# Antibody Fv design against a RAWUL domain

The binder covered a short helix, the loop leading into it and part of the C-terminal tail of the target, a RAWUL domain-containing protein from Deuterostomia. The binding judgments here, like the structures behind them, were computed rather than measured.

Target: MRVHLSSLLQVSICLECNSSKLRGLKRKWIRCSAQATVLHLKKFIAKKLNLTSFNELDILCNEEILGKDHTLKFVVVTRWRFKKSPLLLHYRPKMDLL

Starting Fv: VH: EVQLVESGGGLVQPGGSLRLSCAASGFTISNYLMHWVRQAPGKGLEWVAYIFAKIDPISYADSVKGRFTISADTSKNTAYLQMNSLRAEDTAVYYCARDLSLLLRRMELAYWGQGTLVTVSS VL: DIQMTQSPSSLSASVGDRVTITCRASQSVYKKLAWYQQKPGKAPKLLIYSATSLQSGVPSRFSGSRSGTDFTLTISSLQPEDFATYYCQQNLDSPYTFGQGTKVEIK

In silico complex, binder last:
């Protein structure tokens, strides 16, 4: 039975750290609104880690950097639609500055 | 073959409204990000908005937020740009474009329409 | 917002010349940079994606390179059909900003 992903209201996500320069979250499994954006996640992580700016974070799915307007619904539909596990996202500091 | 045809441009007074259409053929728009890009006469390209027609997201350039609305009708395979409270600086050729990035995990505008001219003048 | 500063704004060149156009991003865009060619009255045409990759059907005289936030489009031997305006665009995140353009004219 296929789930109609366009009607998704909640997403279970796993937020893993992808850098030795940041600590992992104490609670990395989170259930949140499918309408939450990558920007909301950056702000959440920055707050939990006491970072001065969320603008210095990247969030990735399958090693692809996600855009700030991308909703979790969009990420699931485009990058995770055939997987039954929670949406796995990584976070890291921006790495490509000299 | 992929084809995009814009229509709905014309002459409008400041404060007026227009709706642009981008009719797509050779692909199903609900599977792609659709963009609007504009170019004022003699000027450079300016990104305006995108939509993923199947679901969110939608995003706008700051210069048009609150005045423009991007939408799509998947049954007509057409994207739209509703432009309200038009200003002289909105005068431009408006292009719609399809990116390749969703399938290849990259965002490049490989397919463009011919453009439709919007002139905002008293 | 990410600013894209393109230079020069215009240049004059002869057929056979090597032409170099640069684009600088105000912050890291990784390799999320595209180059477009536009001829008068026509829509832009994608030349280079992912900073260095040549789009299908584009002649091999076009190439792209990256050093940090500095990006370069090179035409190794300019041809008559290459007289056009060239734009870079960052496609990392919205707003997906373009450079101001570089007009390449016949000397």
């Amino acid at each position: 039975m296929r789930v109609h992903l366009s009607s998704l209201l909640q997403v279970s996500i796993c937020l893993e750290c992808n850098s030795s320069k940041l600590r992992g979250l104490k609670r990395k499994w989170i259930r949140c609104s499918a309408q939450a954006t990558v920007l909301h996640l950056k702000k959440f992580i920055a707050k939990k880690l006491n970072l001065t700016s969320f603008n210095e974070l990247d969030i990735l799915c399958n090693e692809e950097i996600l855009g700030k307007d991308h909703t979790l619904k969009f990420v699931v539909v485009t990058r995770w639609r055939f997987k039954k596990s929670p949406l796995l996202l990584h976070y890291r500091p921006k790495m490509d500055l000299l | 073959e992929v084809q995009l045809v814009e229509s709905g441009g014309g002459l409008v007074q400041p404060g007026g409204s227009l709706r642009l259409s981008c009719a797509a053929s050779g692909f199903t728009i609900s599977n792609y990000l659709m963009h609007w890009v504009r170019q004022a006469p003699g000027k450079g390209l300016e990104w305006v908005a995108y939509i993923f027609a199947k679901i969110d997201p939608i995003s706008y350039a700051d210069s048009v937020k609150g005045r423009f609305t991007i939408s799509a009708d998947t049954s007509k395979n057409t994207a739209y740009l509703q432009m309200n409270s038009l200003r002289a600086e909105d005068t431009a050729v408006y292009y719609c474009a399809r990116d390749l990035s969703l399938l290849l995990r990259r965002m490049e505008l490989a397919y463009w329409g011919q453009g439709t001219l919007v002139t905002v003048s008293s | 917002d990410i600013q894209m500063t393109q230079s020069p704004s215009s240049l004059s060149a002869s057929v056979g010349d090597r032409v170099t156009i640069t684009c600088r991003a105000s912050q890291s865009v990784y390799k999320k940079l595209a180059w477009y060619q536009q001829k008068p009255g026509k829509a832009p045409k994608l030349l280079i994606y992912s900073a260095t990759s040549l789009q299908s059907g584009v002649p091999s005289r076009f190439s792209g390179s990256r050093s940090g936030t500095d990006f370069t489009l090179t035409i190794s031997s300019l041809q008559p059909e290459d007289f056009a305006t060239y734009y870079c665009q960052q496609n990392l995140d919205s707003p997906y900003t373009f450079g101001q353009g570089t007009k390449v004219e016949i000397k």

Numbering runs sequentially along each chain, not by an antibody scheme, and residues without a heavy-chain or light-chain label belong to the target. Each round altered the parent, the best design so far, and its swaps were kept only where stated.

Round 1. Heavy-chain F52S/D56E and light-chain S28R replaced, respectively, a ring against Phe74 and Thr78, an aspartate without a steady partner and a serine against Asp96. The complex was predicted to be looser than the parent's. It had no reliable pose to inspect, but losing the ring may have uncovered the helix.

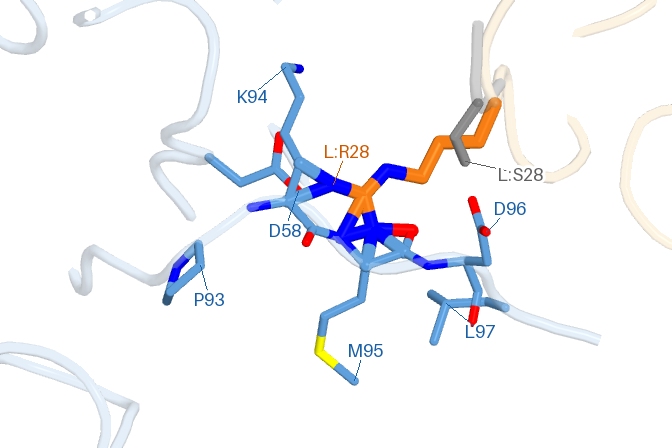
Light-chain S28R near target Met95, Asp96 and Leu97, with the old side chain gray, the new one orange and the target's residues blue. In every panel, a dashed line is a polar contact in that particular model; the text follows the consensus of the predictions, so the two can differ.

Round 2. Heavy-chain F52L/S59G and light-chain S94Y changed the same ring and two serines hydrogen-bonded to Asp69, the light-chain one also to Lys68. Predicted binding deteriorated sharply. The pose was uncertain; glycine has no hydroxyl and tyrosine's lies much farther out, so the loop probably lost its partners.

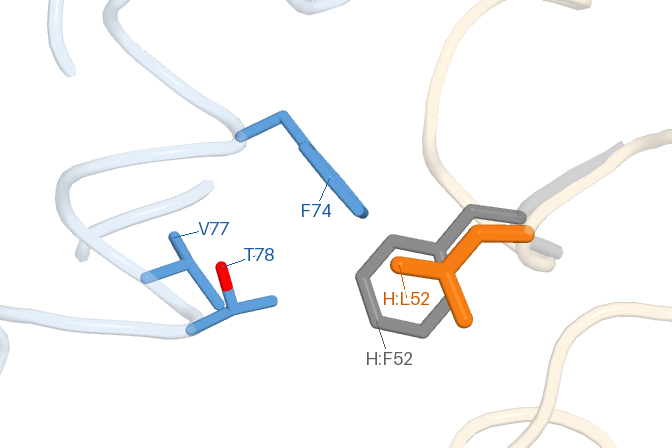
Heavy-chain F52L, overlaid on the parent's pose, with target Phe74, Val77 and Thr78.

Round 3. Heavy-chain F52V came with light-chain S28M/Y30L. Besides the Phe74, Thr78 and Asp96 contacts, this involved a tyrosine that lay on Ile65 and hydrogen-bonded to Asp58 and the Met95 backbone. The swaps probably impaired binding severely in the model. No clear placement emerged, though leucine could not have made the tyrosine's side-chain bonds.

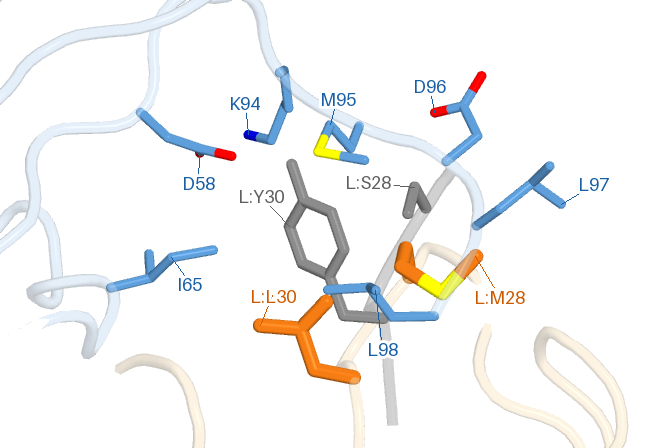
Light-chain S28M/Y30L with target Asp58, Ile65, Met95 and Asp96.

Round 4. Heavy-chain Y50L/S59V/L102D replaced two hydrogen-bond donors to Asp69 and a leucine grazing Phe74, Thr78 and Arg79. The modelled binder appeared to underperform the parent. Only the valine kept a steady contact, resting against Asp69, and heavy-chain Ile55 left Phe74. Stripping polar partners from a carboxylate was a plausible cost.

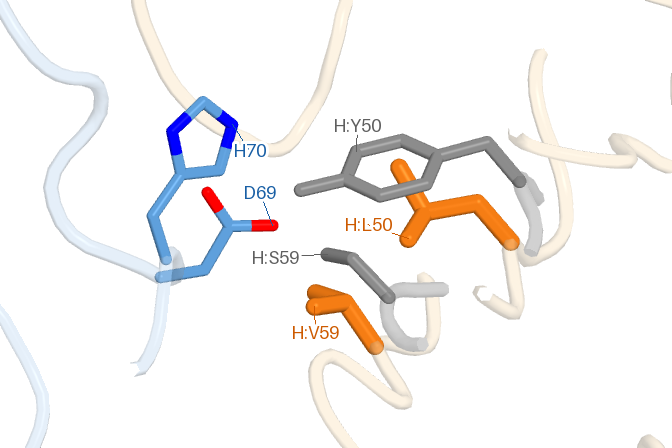
Heavy-chain Y50L/S59V with target Asp69 and His70.

Round 5. Heavy-chain Y50S/F52V/I55V altered an Asp69 partner, the ring on Phe74 and Thr78, and an isoleucine touching Ser6, Lys73, Phe74 and Val77. The complex was expected to be much looser than the parent's. Its geometry was unresolved, but three smaller side chains may have left the helix poorly covered.

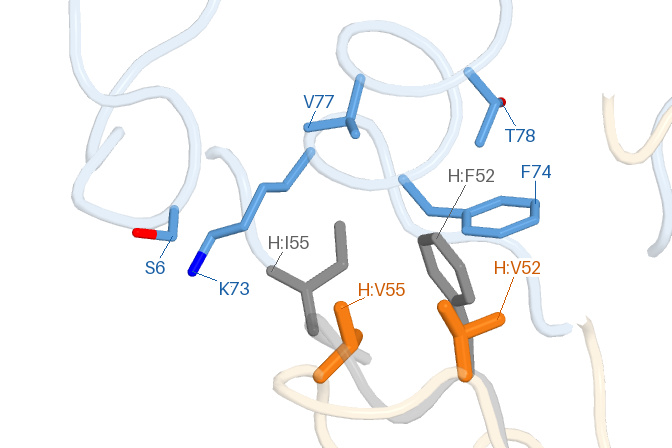
Heavy-chain F52V/I55V, overlaid on the parent's pose, with target Lys73, Phe74, Val77 and Thr78.

Round 6. Heavy-chain I55L reshaped that isoleucine, while light-chain Y30A/L92H replaced two residues lying on Ile65. Computed binding fell steeply. With no dependable pose, one could only infer that alanine and a polar histidine covered Ile65 badly, and that the tyrosine's hydrogen bonds were missed.

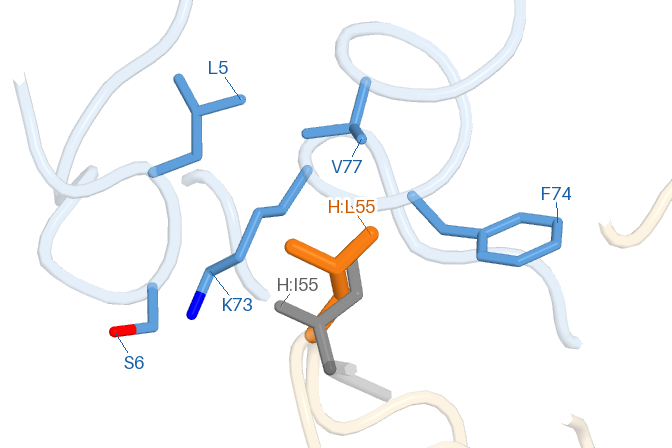
Heavy-chain I55L with target Ser6, Lys73, Phe74 and Val77.

Round 7. Heavy-chain P57L and light-chain S28V/S94H changed a proline on Phe74, the serine on Asp96 and the serine bonded to Lys68 and Asp69. They probably weakened binding, according to the prediction. The binder could not be placed with certainty; histidine may have been too bulky for the close bonding to the loop.

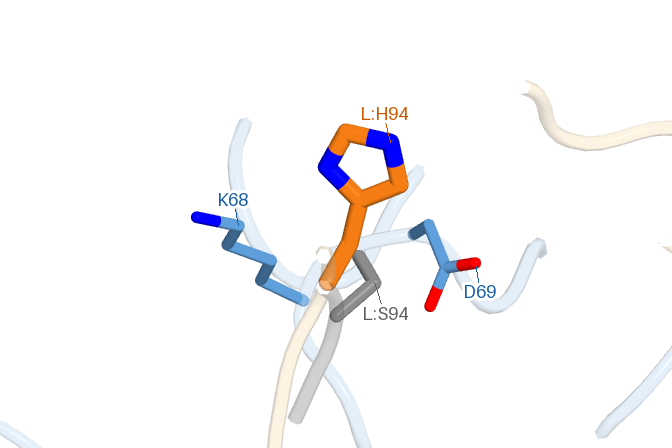
Light-chain S94H with target Lys68 and Asp69.

Round 8. Heavy-chain L33Y/F52N replaced two nonpolar neighbors of Phe74, and light-chain S28R the Asp96 contact. The binder was predicted to fall far short of the parent. No settled pose resulted, but added polarity and altered bulk plausibly spoiled the fit around Phe74.

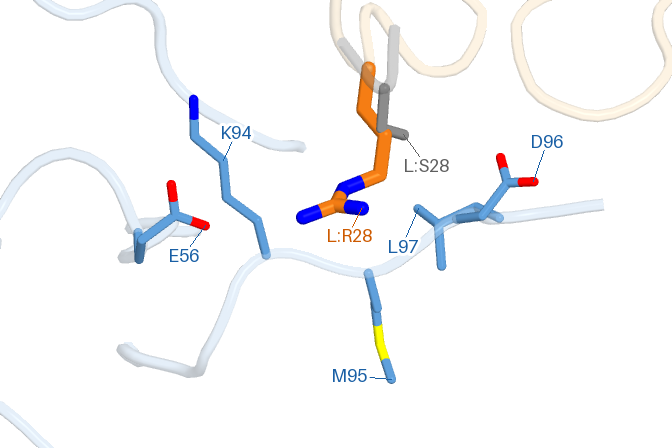
Light-chain S28R with target Lys94, Met95, Asp96 and Leu97.

Round 9. Heavy-chain I55E/P57Y/R105P changed two Phe74 contacts and an arginine that formed a salt bridge with Glu64 while sitting near the like-charged Arg79. The computed complex was far looser than the parent's, and its arrangement was unclear. Glutamate likely suited the nonpolar patch poorly, and proline could not replace the salt bridge.

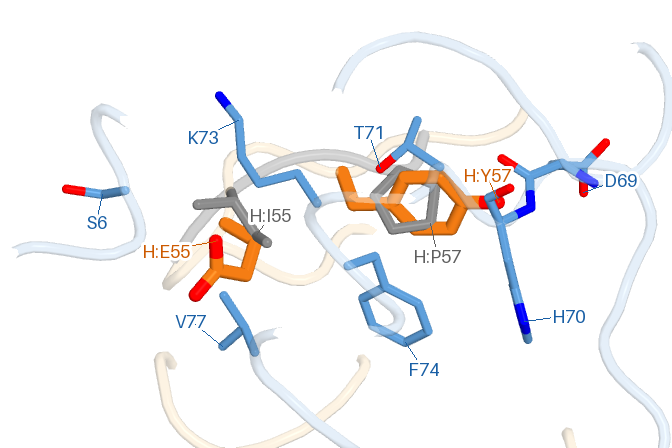
Heavy-chain I55E/P57Y, overlaid on the parent's pose, with target Asp69, Lys73, Phe74 and Val77.

Round 10. Heavy-chain F52R/R105Q and light-chain Y30K replaced the ring on the helix, the Glu64 salt bridge and the tyrosine on Ile65. Expected binding worsened greatly. Lacking a trustworthy pose, the best guess was that flexible, charged side chains were poor substitutes for rings on nonpolar surface.

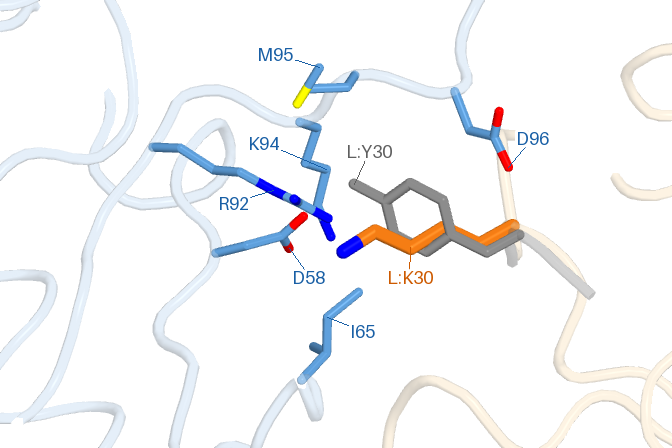
Light-chain Y30K, overlaid on the parent's pose, with target Asp58, Ile65 and Met95.

Round 11. Heavy-chain P57N/R105Y and light-chain Y30W changed the proline on Phe74, the arginine between Glu64 and Arg79, and the tyrosine bonded to Asp58 and Met95. They probably improved binding in the model, and this design became the parent. The asparagine kept the Phe74 contact and bonded to the Asp69 backbone, while heavy-chain Tyr50 lost its Asp69 bond. The new tyrosine lay against Glu64 and Arg79 and bonded to His70; the tryptophan rested on Ile65 and Arg92. Heavy-chain Met107 reached His70, and light-chain Lys32 paired with Glu64. Relieving repulsion from Arg79 while Glu64 still had a partner may have helped, though no swap was tested alone.

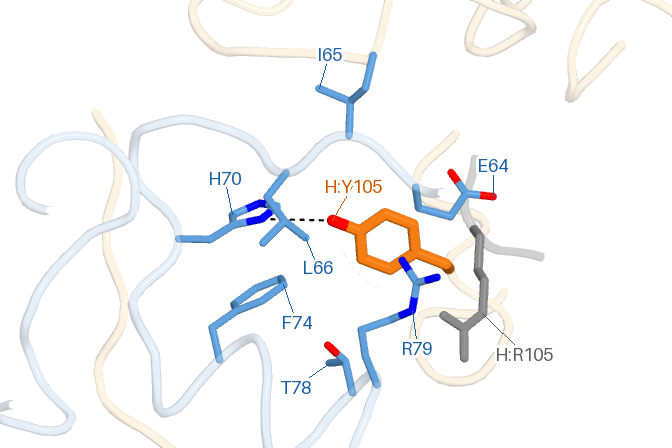
Heavy-chain R105Y with target Glu64, His70 and Arg79.

Round 12. Heavy-chain Y105P/M107L replaced the tyrosine spanning Glu64, Arg79 and His70 and the methionine on His70; light-chain W30Y replaced the tryptophan on Ile65 and Arg92. Predicted binding dropped heavily. The proline met Phe74 and Thr78 and made a backbone bond to Arg79, the leucine found no steady partner, and light-chain Tyr30 regained its Asp58 and Met95 bonds. Heavy-chain Leu102 left Thr78 and heavy-chain Arg106 paired with Glu64, suggesting that CDR-H3 had rearranged unfavorably despite its new contacts.

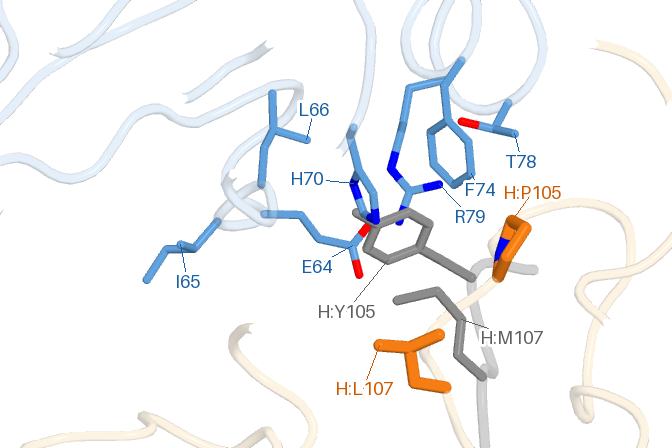
Heavy-chain Y105P/M107L with target Glu64, His70, Phe74, Thr78 and Arg79.

Round 13. Heavy-chain Y50S/F52L and light-chain P95H changed a tyrosine brushing Asp69, His70 and Phe74, the ring now on Phe74 and Val77, and a proline grazing Lys68. The modelled binder appeared weaker than the parent. The serine had no steady contact, the leucine reached only Phe74, and the histidine just brushed Asp69. The pose shifted and heavy-chain Asn57 and Ser59 lost their Asp69 bonds, so the larger rings may have braced the site.

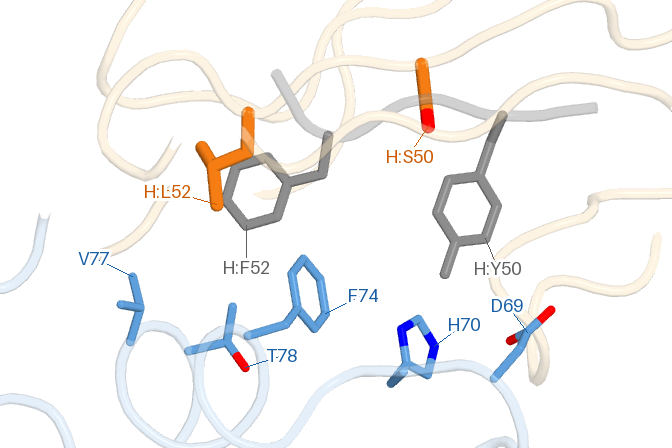
Heavy-chain Y50S/F52L with target Asp69, His70, Phe74 and Val77.

Round 14. Heavy-chain I55E/N57Y/Y105P replaced the isoleucine on Lys73 and Phe74, the asparagine bonded to Asp69 and the tyrosine by Glu64 and Arg79. The complex was predicted to be much looser than the parent's. As with the same substitutions in round 9, no convincing pose appeared; charge beside Phe74 and a proline in CDR-H3 were again suspects.

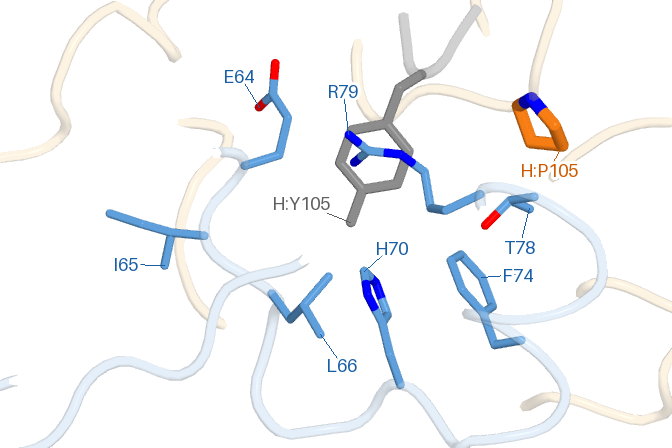
Heavy-chain Y105P, overlaid on the parent's pose, with target Glu64, His70 and Arg79.

Round 15. Heavy-chain Y50N and light-chain W30Y/Y96D changed two tyrosines skimming His70 and the tryptophan on Ile65 and Arg92. Computed binding declined. The restored tyrosine bonded to Asp58 and Lys94, but the asparagine and aspartate made no lasting contact, and heavy-chain Asn57 and Ser59 again lost Asp69. The two peripheral tyrosines may have provided structural support.

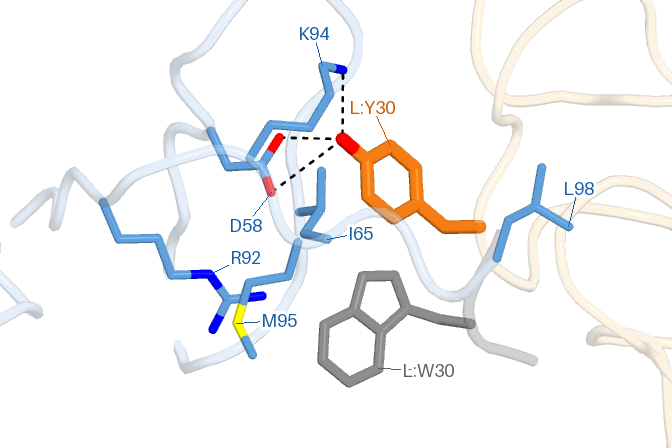
Light-chain W30Y with target Asp58, Ile65, Arg92 and Lys94.

Round 16. Light-chain W30Y/L92F/S94N altered two Ile65 contacts and the serine bonded to Lys68 and Asp69. They probably impaired binding badly, by the prediction. The pose was doubtful, but two larger CDR-L3 side chains may have crowded the target's loop.

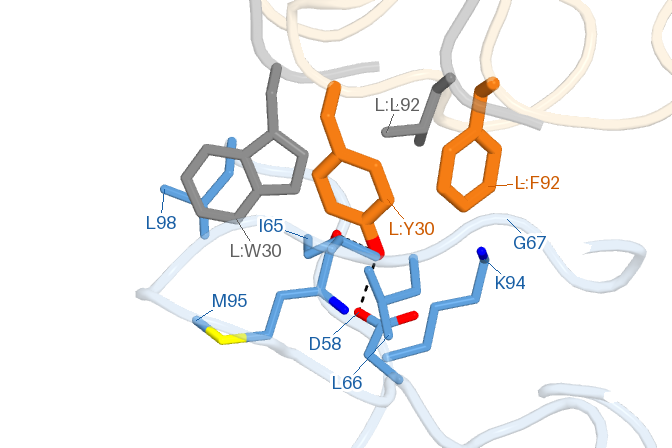
Light-chain W30Y/L92F with target Asp58, Ile65, Gly67 and Met95.

Round 17. Heavy-chain K54R/L103F and light-chain W30Y replaced a lysine brushing Ser6, a leucine grazing Val77 and Thr78, and the tryptophan on Ile65 and Arg92. The modelled binder appeared to outbind the parent and took its place. The phenylalanine settled on Thr78 and Arg81, and heavy-chain Phe52 regained Thr78. The tyrosine bonded to Asp58 and the Met95 backbone and touched Ile65, Met95 and Leu97. Wider coverage of helix and tail perhaps outweighed the new arginine's closeness to Arg81 and the His70 contacts lost by heavy-chain Tyr105 and Met107. W30Y had also appeared in three losing designs, so its share was unclear.

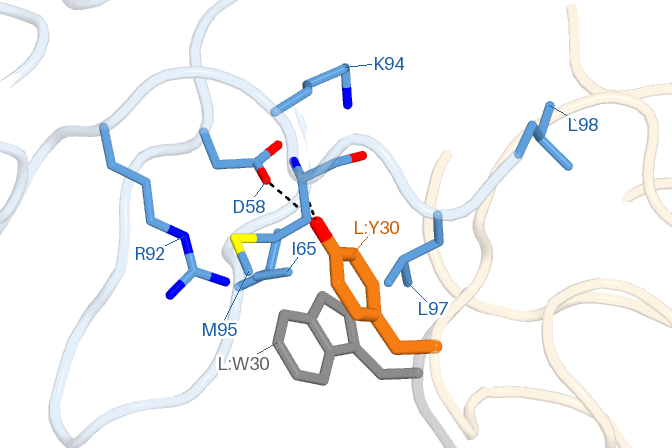
Light-chain W30Y with target Asp58, Ile65, Met95 and Leu97.

Round 18. Heavy-chain L33H/S59R/L102E changed a leucine on Phe74, the serine bonded to Asp69 and a leucine on Thr78 whose backbone bonded to Arg79. The complex was expected to be far looser than the parent's. No firm pose was obtained, but polar groups on the helix and a long arginine in a serine's space were plausible causes.

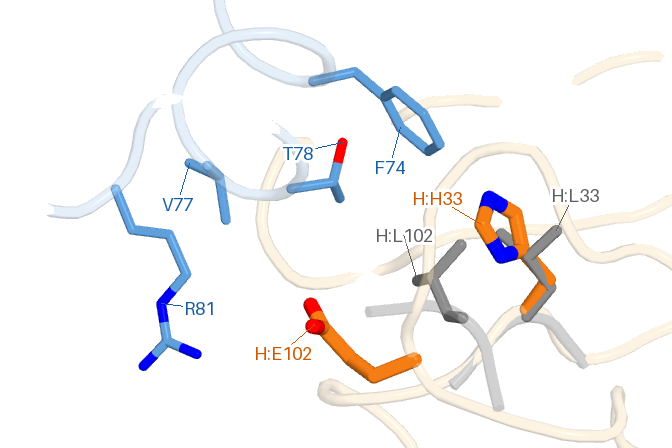
Heavy-chain L33H/L102E, overlaid on the parent's pose, with target Phe74, Val77, Thr78 and Arg81.

The best design came from round 17 and carried heavy-chain K54R/P57N/L103F/R105Y, with the light chain back to its starting sequence. It was predicted to bind far better than the start, with moderate confidence in the interface.

Final Fv: VH: EVQLVESGGGLVQPGGSLRLSCAASGFTISNYLMHWVRQAPGKGLEWVAYIFARIDNISYADSVKGRFTISADTSKNTAYLQMNSLRAEDTAVYYCARDLSLFLYRMELAYWGQGTLVTVSS VL: DIQMTQSPSSLSASVGDRVTITCRASQSVYKKLAWYQQKPGKAPKLLIYSATSLQSGVPSRFSGSRSGTDFTLTISSLQPEDFATYYCQQNLDSPYTFGQGTKVEIK

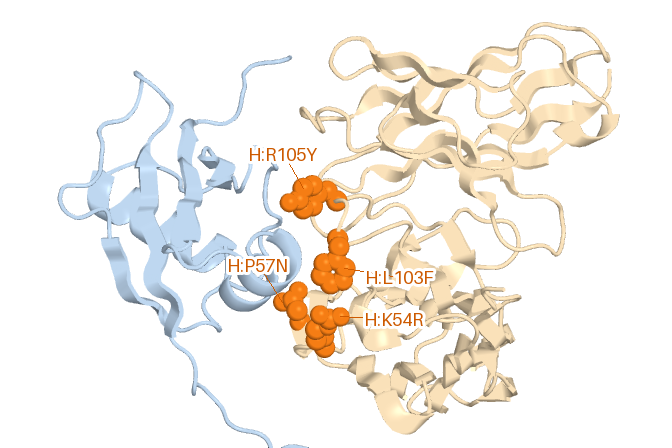
The whole final complex, with the target pale blue, the binder pale orange and side chains that differ from the start as orange spheres.

Because swaps always came in groups, preferences at single positions remained inferences. On the helix around Phe74, Val77 and Thr78, the predictions favored nonpolar cover from heavy-chain Leu33, Phe52, Ile55, Leu102 and Phe103. At Lys68 and Asp69 they favored compact hydrogen-bonding residues: heavy-chain Asn57 and Ser59, and light-chain Asp93 and Ser94. Between Glu64 and Arg79 they favored the neutral ring of heavy-chain Tyr105, with light-chain Lys32 supplying the salt bridge to Glu64. Ile65 was best covered by light-chain Leu92 and an aromatic at light-chain position 30, where tyrosine also bonded to Asp58 and the tail.

The predictions disfavored designs that replaced heavy-chain Phe52, shrank heavy-chain Tyr50, enlarged light-chain Ser94, or put an acid at heavy-chain 55 or 102 or a proline at heavy-chain 105.